# Substitutions at an antibody interface with an ICAM-3-like protein

The target is an intercellular adhesion molecule 3-like protein from Pelecaniformes.

Target sequence: RPVPCRVSISPQEPTVEFGTSLLLNCTSTCRNYSQLNWEVSTTKMGTRGPGWVSLNIPNVTDWSLKIHCFGIFGAQRDISTTILRAY

Starting antibody Fv, with heavy (HC) and light (LC) chains each numbered sequentially: VH: QVHLVQSGSELKKPGASVKVSCKASGYSSDSNFVKWVRQAPGQGLEWMGWILPNDSVNAYAQGFTGRFVFSLDTSVDTAFLEISSLKTEDTGIYYCATNYDDDDDDVQSFFLSLKVWGRGTLVTVSS VL: QSVLTQPPSASGTPGQSVNISCSGSSSNDDFLFVYWYQQLPGTAPKLLIYRDDNRPSGVPDRFSGSKSDTSASLAISGLRSEDEADYYCATTDAENFDTLFGGGTKLTVL

Co-folded model of the target and the binder:
């Protein structure tokens, strides 16, 4: 029986010193997605490769930031959500 | 710059069909959804669903799973909405919209937003 | 499914500020990001605020968005007669990726 496709964010509980940078990664268990993308409230940079997309936040100025990664796999969709916390 | 050009107004009788077009220009078609929104006269915006061009993947909101068909012709960058067995309550303005990403970041999308809108196509269904 | 609730109308005088609220029928945890759209009379809607509090290029800074645990808000400062329009909040259903529109708020500038 085929296993559903999933996305996941690493680190799962991201923390960062205020004013510094953080790199996150989103990975997919499947390679045949039509979309694998971030959704975050601030503009960011990143790179992508087979089954993954990174997010670089170069100057964190939010104490708390909600971050989503989503994938579209034909009719199936998946989303992973985390909260970046600054200290 | 992305621009969406919709077909002109339609006047139809109940039971007929209509096909509304939405032509894109300046559009990177592989990663951009075409989204459809209805607005009945004097009413708010009503979500209909979307189509993603490169995989013929689509989704219809509840209430739009029968008589409403989204399609795409990528050779002319044109999306279509076809409504069959028209009813008077189908009268309204039908908008197409897309999730063009203006953040310059190819790892983030406006999947959840309606950045660029067509002018809308008025469909009037009356006996 | 959650229904986004907006006041049906709001009003202000030129130069004043107004806030338009947007809340769901369940907790704010059901909301992904909130978007705001402006619809001037006889025109297509226009994206005004994306991802809670961001403005697209060309939207004046007198328009601002915010979100709390219980609601989202669109603030318009320095009201002008051209701000008279319908305003819609929207979010995304995380399960089906459907857009959920609020009922709209008709803003009158008196």
């Amino acid at each position: 029986r085929p296993v559903p496709c999933r996305v996941s964010i690493s680190p799962q509980e991201p923390t960062v010193e205020f004013g510094t940078s953080l790199l996150l990664n989103c990975t997919s268990t499947c390679r045949n997605y039509s979309q694998l993308n971030w959704e975050v409230s601030t503009t960011k940079m990143g790179t992508r490769g087979p089954g993954w997309v990174s997010l670089n936040i170069p100057n964190v100025t939010d104490w708390s930031l909600k971050i989503h990664c989503f994938g579209i796999f034909g009719a199936q969709r998946d989303i992973s959500t985390t909260i970046l916390r600054a200290y | 710059q992305v621009h969406l050009v919709q077909s002109g107004s339609e006047l139809k009788k109940p039971g007929a069909s209509v096909k509304v077009s939405c032509k894109a220009s300046g559009y990177s078609s592989d990663s951009n959804f075409v989204k459809w929104v209805r607005q009945a006269p004097g009413q708010g915006l009503e979500w209909m669903g979307w189509i993603l061009p490169n995989d013929s993947v689509n989704a219809y909101a509840q209430g739009f799973t029968g008589r409403f068909v989204f399609s795409l012709d990528t050779s002319v960058d044109t999306a279509f909405l076809e409504i069959s067995s028209l009813k008077t309550e189908d009268t309204g303005i039908y908008y197409c919209a897309t999730n063009y990403d203006d953040d310059d970041d190819d790892v983030q999308s406006f999947f959840l937003s309606l950045k660029v809108w067509g002018r809308g196509t008025l469909v009037t269904v009356s006996s | 499914q959650s229904v986004l609730t907006q006041p049906p109308s709001a009003s202000g005088t030129p130069g004043q500020s107004v806030n338009i609220s947007c809340s769901g029928s369940s907790s704010n945890d059901d909301f992904l990001f909130v978007y705001w759209y402006q619809q001037l009379p006889g025109t297509a809607p226009k994206l005004l605020i994306y991802r809670d509090d961001n403005r697209p290029s060309g939207v004046p800074d007198r328009f601002s968005g915010s979100k709390s645990d219980t609601s989202a808000s669109l603030a318009i400062s320095g009201l002008r007669s051209e701000d008279e329009a319908d305003y819609y909040c929207a979010t995304t259903d995380a399960e089906n990726f459907d857009t959920l529109f609020g009922g709209g708020t008709k803003l009158t500038v008196l």

All structures and binding effects here are predictions from computer-modelled interfaces, not measurements.

## CDR-H3 and the neighbouring light chain

HC Q108T + F110H raises computed binding and becomes the baseline. HC Gln108 only grazes target Trp38 and Glu39, whereas the shorter threonine rests against target Lys44. Neither residue at HC 110 holds a contact, so the threonine is the likelier contributor, though it is not tested alone.

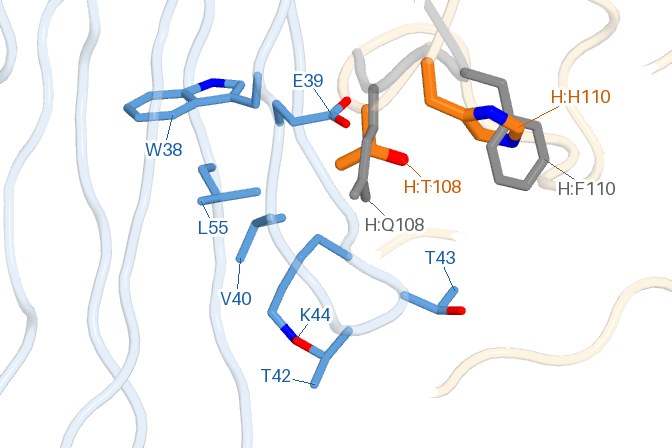
HC Q108T + F110H near target Trp38, Glu39 and Lys44, with old side chains gray, new ones orange and target residues blue. Here and below, any dashes link polar atoms that lie close in one sampled model; the discussion ignores those that don't recur across predictions.

HC L112M + LC D53E is predicted to be tolerated, and the baseline stays. Methionine keeps the leucine's contact with target Glu39 and also reaches Phe70, to no evident benefit. LC 53 gives up only a marginal contact with target Ser41.

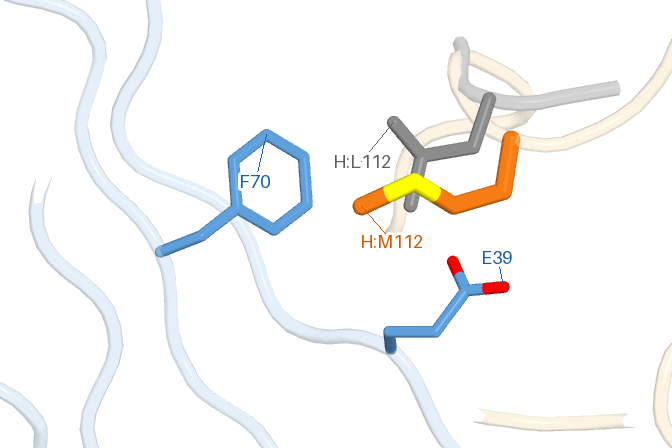
HC L112M beside target Glu39 and Phe70.

With HC F111G + LC R51V + A94F + F97Y, computed binding falls sharply, and the variant cannot be placed reliably on the target. In the baseline, HC Phe111 and LC Phe97 cover target Phe70 and Ile72, while LC Arg51 hydrogen-bonds to the target's Val40 backbone. Disturbing these together plausibly removes too much support.

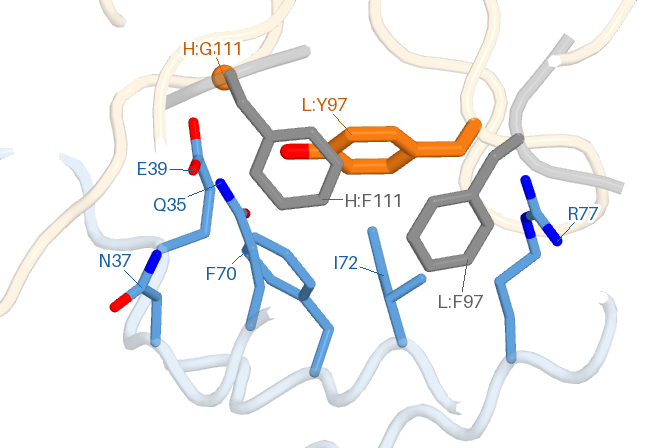
LC F97Y and HC F111G with target Gln35, Phe70, Ile72 and Arg77.

HC H110F + LC F33I is predicted to be damaging. The restored HC Phe110 still makes no lasting contact. In CDR-L1, isoleucine stays against target Glu39 and Val40 and picks up Ser41, but loses Lys66 and His68, perhaps for want of the ring's breadth. A new salt bridge from LC Asp30 to target Lys66 does not compensate.

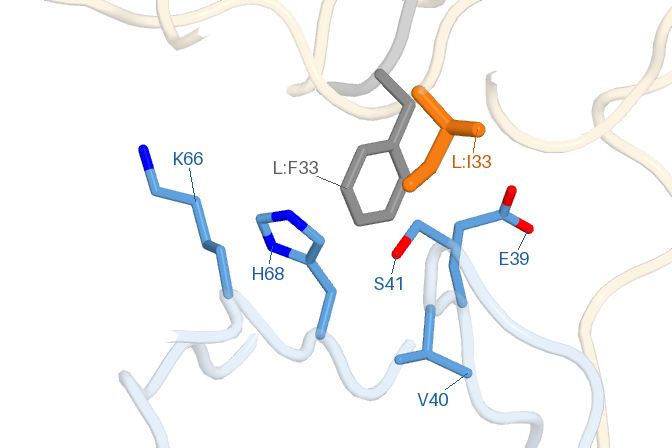
LC F33I among target Glu39, Val40, Ser41, Lys66 and His68.

Computed binding goes up with HC L112F alone, which is carried forward. The ring keeps target Glu39 and adds Phe70, and LC Asn28 gains a backbone hydrogen bond to target Lys66. Since methionine also reached Phe70, the advantage probably lies in a rigid aromatic surface more than in reach.

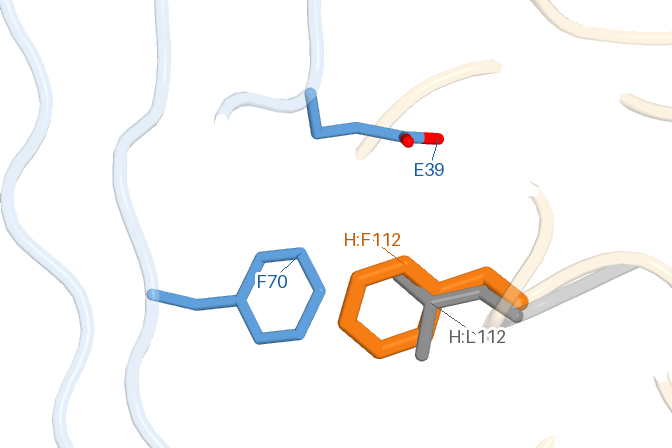
HC L112F beside target Glu39 and Phe70.

HC S109I + F112R lowers computed binding. Isoleucine preserves the serine's contacts, including the backbone pairing with target Trp38. Arginine forms a salt bridge with target Glu39 and a hydrogen bond to His68 but leaves Phe70, and HC Phe111 loses target Ile72. The polar gains apparently do not repay the lost nonpolar contact.

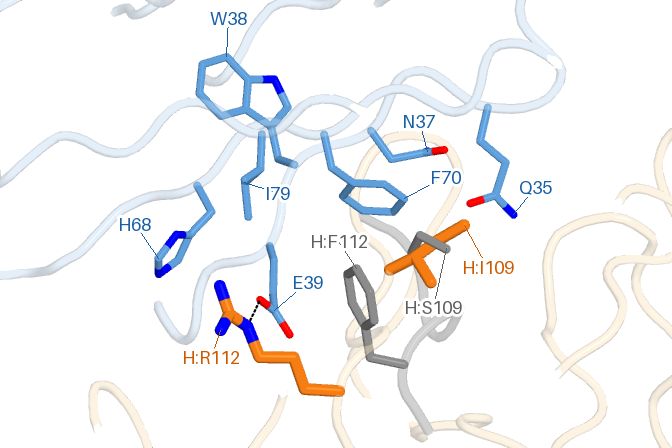
HC S109I + F112R with target Trp38, Glu39, His68 and Phe70.

HC D30Q + F111L + LC R51K + F97Y is predicted to be severely damaging. HC 30 stays clear of the target, but HC Leu111 loses target Ile72, and LC Lys51 lacks the arginine's salt bridge to Glu39 and hydrogen bond to Val40. LC Tyr97 abandons target Phe70 and Ile72 while hydrogen-bonding to the Ile79 backbone. Even conservative substitutions can thus strip several contacts at once.

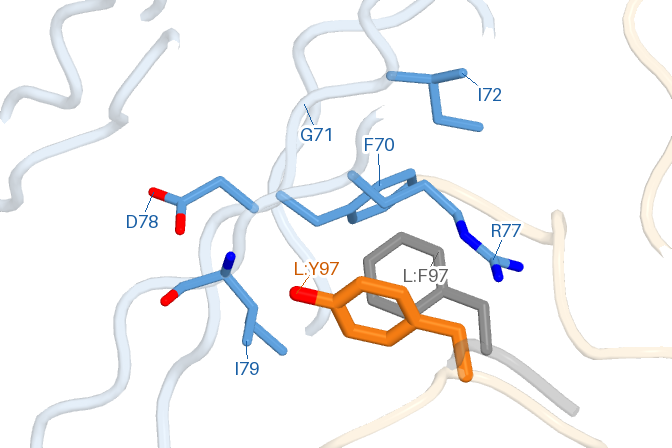
LC F97Y with target Phe70, Ile72, Arg77 and Ile79.

## The rim of the interface

HC L52I + LC D30G is predicted to be advantageous and becomes the baseline. In CDR-H2, HC 52 trades a glancing contact with target Gly74 for one with Ser34, while LC 30 engages nothing before or after. HC Phe111 gains target Gln35, but the direct contacts do little to explain the result.

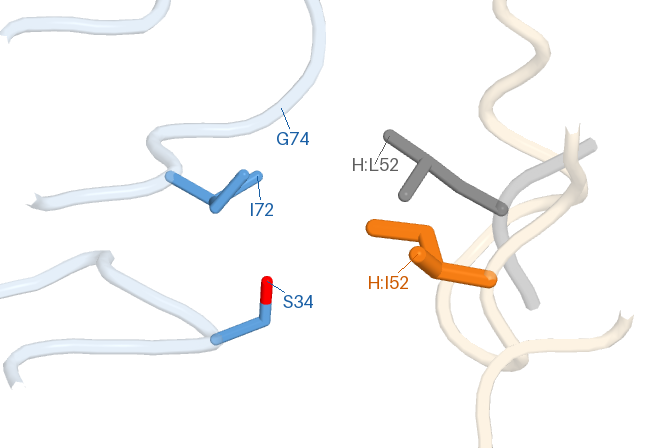
HC L52I near target Ser34, Ile72 and Gly74.

Computed binding is essentially unchanged by HC D30T + LC E95K, which is not retained. Neither position contacts the target in either form, which may be why even a charge reversal passes unnoticed.

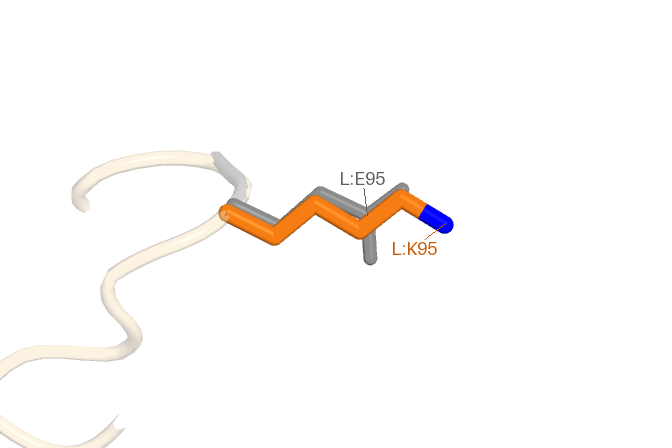
LC E95K, with no target residue close enough to draw.

HC S113T is predicted to be tolerated and leaves the baseline in place. Although in CDR-H3, neither serine nor threonine here engages the target.

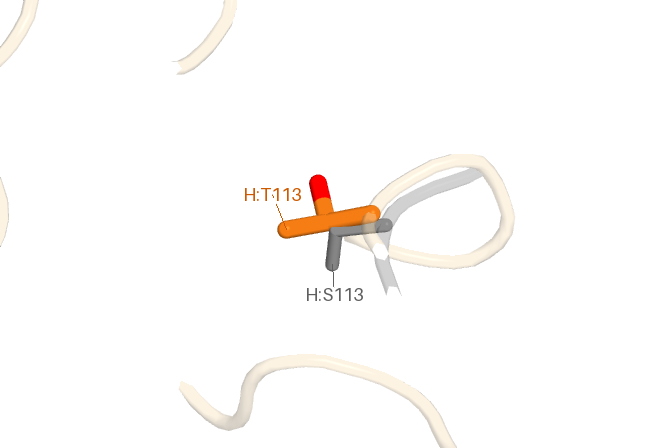
HC S113T, with no target residue near enough to show.

HC D104S + LC N96T makes no appreciable difference to computed binding and is set aside. HC 104 has no persistent partner. LC 96 hydrogen-bonds to target Arg77 through its backbone, which threonine supplies as well as asparagine.

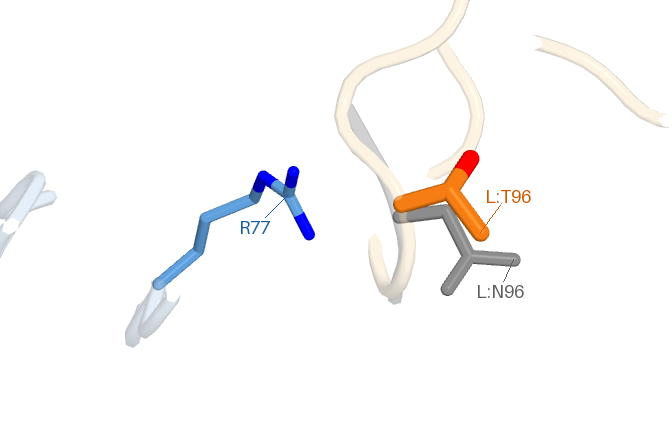
LC N96T beside target Arg77.

## The target's strands and adjoining loop

Computed binding goes down with HC V57R + V107T + S109Y + LC A94M. HC Val107 and Ser109 both pair with the backbone of target Trp38, and the valine also lies against Gly46, Thr47 and Val53. The threonine detaches and the bulky tyrosine meets target Lys44 instead, suggesting that this stretch of CDR-H3 no longer fits the strand. HC Arg57 loses target Gly74, and new contacts from LC Met94 to His68 and Ile79 do not make up the deficit.

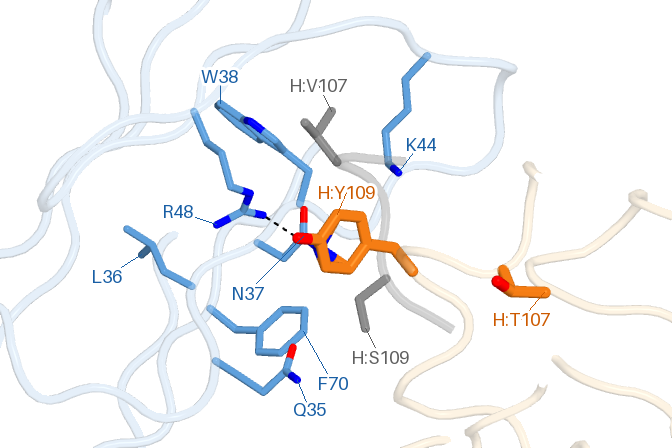
HC S109Y + V107T with target Asn37, Trp38, Lys44 and Phe70.

HC W50D + F111Y + F112H + LC Y35H brings a large drop in computed binding. HC Asp50 loses the tryptophan's contacts with target Ile72 and Arg77, and HC Tyr111 leaves Phe70 and Ile72. HC His112 keeps its neighbours and hydrogen-bonds to target Glu39, but LC His35 loses the tyrosine's bond to that residue. Added polarity seems ill suited to the hydrophobic patch, although no substitution is isolated.

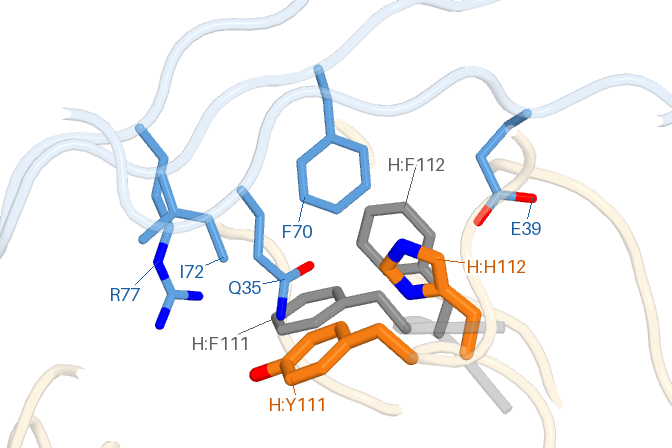
HC F111Y + F112H with target Glu39, Phe70, Ile72 and Arg77.

HC N58P + D105S + LC D53S + N96T increases computed binding and is adopted as the baseline. HC Asp105 merely brushes target Gly46, whereas serine hydrogen-bonds to the Lys44 backbone. Nearby, HC Asp103 and Thr108 gain target Thr43, and HC Val107 gains Met45. HC Pro58 and LC Ser53 hold no contacts, and LC Thr96 keeps the bond to target Arg77. A closer fit to the target loop is a plausible cause, but the credit cannot be divided.

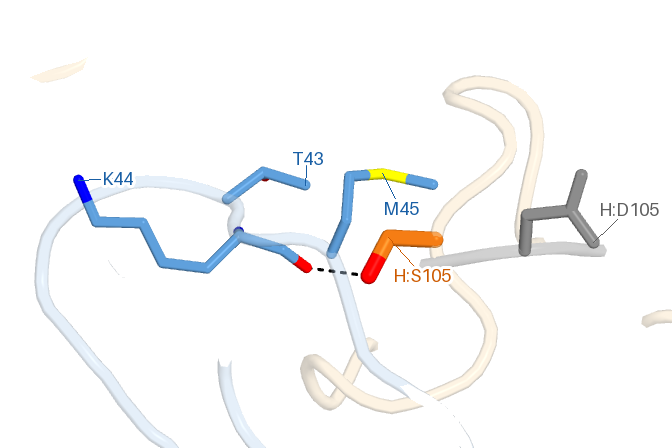
HC D105S near target Thr43, Lys44 and Met45, with the old binder laid onto the new pose.

HC S56K + LC L32S is predicted to be damaging. HC 56 is out of contact either way. LC Leu32 lies against target His68 and Ile79, while the small, polar serine only skims His68, so lost nonpolar contact is the likely cost.

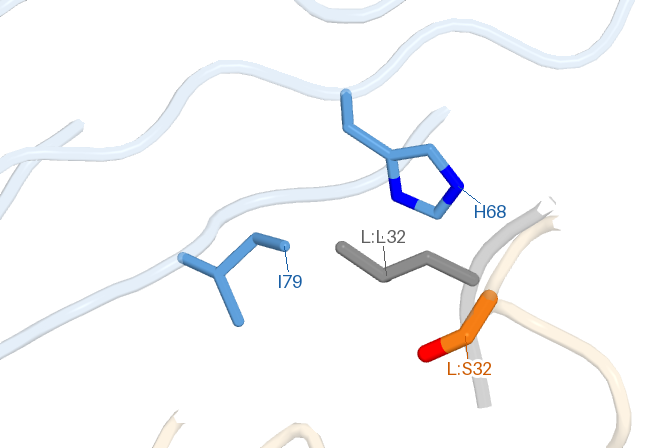
LC L32S beside target His68 and Ile79.

Computed binding drops steeply with HC S109D + LC F97I. The aspartate keeps the backbone pairing with target Trp38 and hydrogen-bonds to Asn37, but loses Phe70. The isoleucine retains only target Arg77, giving up Phe70, Ile72 and Ile79. Both substitutions uncover Phe70, which may account for the severity.

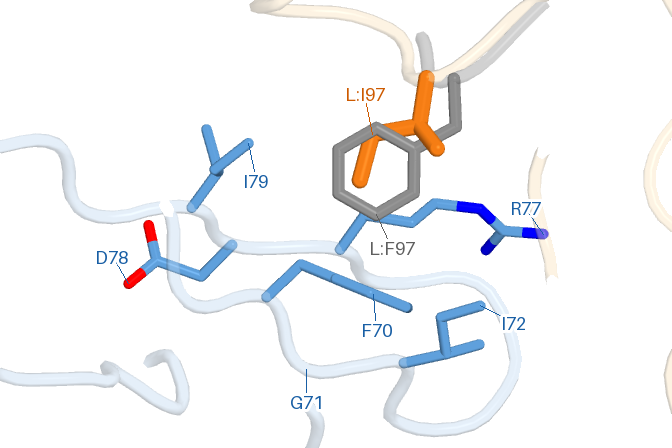
LC F97I with target Phe70, Ile72, Arg77 and Ile79.

HC V107D + T108E + F111Q + LC F97L is predicted to be highly damaging, and the pose shifts. The acidic residues lose the backbone pairing with target Trp38 and the close fit to the Thr43–Thr47 loop, despite nearby Lys44 and Arg48. HC Gln111 and LC Leu97 keep target Phe70, but both lose Ile72. Charge complementarity seems a poor replacement for fit here.

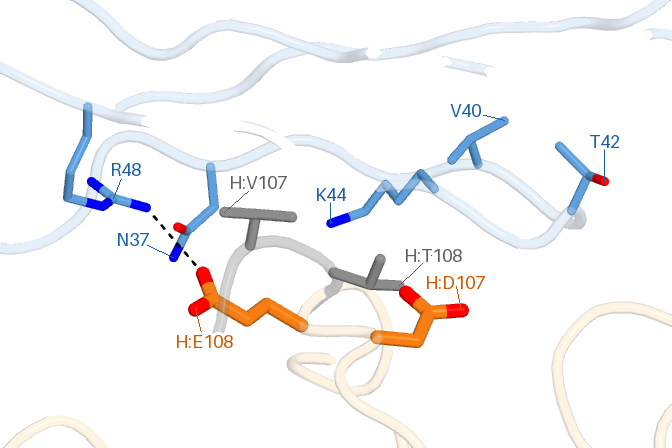
HC V107D + T108E near target Thr42, Lys44 and Arg48, with the old binder laid onto the new pose.

## The interface as a whole

The best design carries HC L52I + N58P + D105S + Q108T + F110H + L112F and LC D30G + D53S + N96T. Its computed binding is far above that of the start, and its interface is modelled with confidence.

Final sequence: VH: QVHLVQSGSELKKPGASVKVSCKASGYSSDSNFVKWVRQAPGQGLEWMGWIIPNDSVPAYAQGFTGRFVFSLDTSVDTAFLEISSLKTEDTGIYYCATNYDDDDSDVTSHFFSLKVWGRGTLVTVSS VL: QSVLTQPPSASGTPGQSVNISCSGSSSNDGFLFVYWYQQLPGTAPKLLIYRDSNRPSGVPDRFSGSKSDTSASLAISGLRSEDEADYYCATTDAETFDTLFGGGTKLTVL

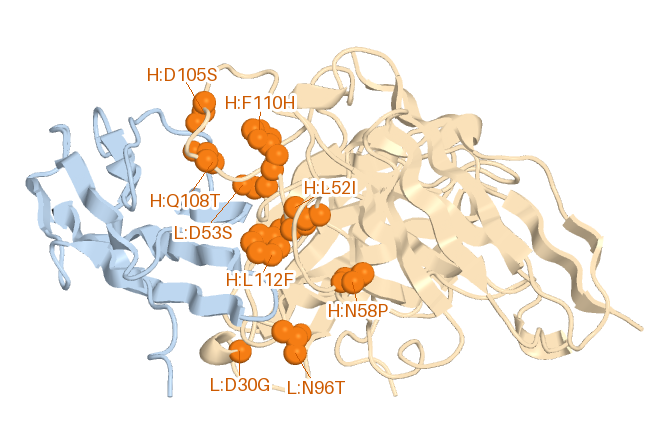
The final complex, with the target pale blue, the binder pale orange and side chains that differ from the start as orange spheres.

The predictions favor phenylalanines at HC 111, HC 112 and LC 97 around target Phe70 and Ile72, flanked by HC Trp50 at Arg77 and LC Leu32 at His68 and Ile79. Target Glu39 is served by the ring of LC Phe33, the hydroxyl of LC Tyr35 and the charge of LC Arg51. Along target Trp38 and the adjoining loop, they favor a hydrophobic HC Val107 among small polar residues: HC Ser105, Thr108 and Ser109.

Only HC Phe112 is shown to be favorable in isolation, so the other preferences are inferred from combined substitutions. The predictions argue against shrinking the central aromatic residues or making them more polar, even for a new hydrogen bond or salt bridge, and against acidic or bulky aromatic substitutions at HC 107–109. Non-contacting positions such as HC 30, HC 113 and LC 95 appear permissive but show no predicted gain.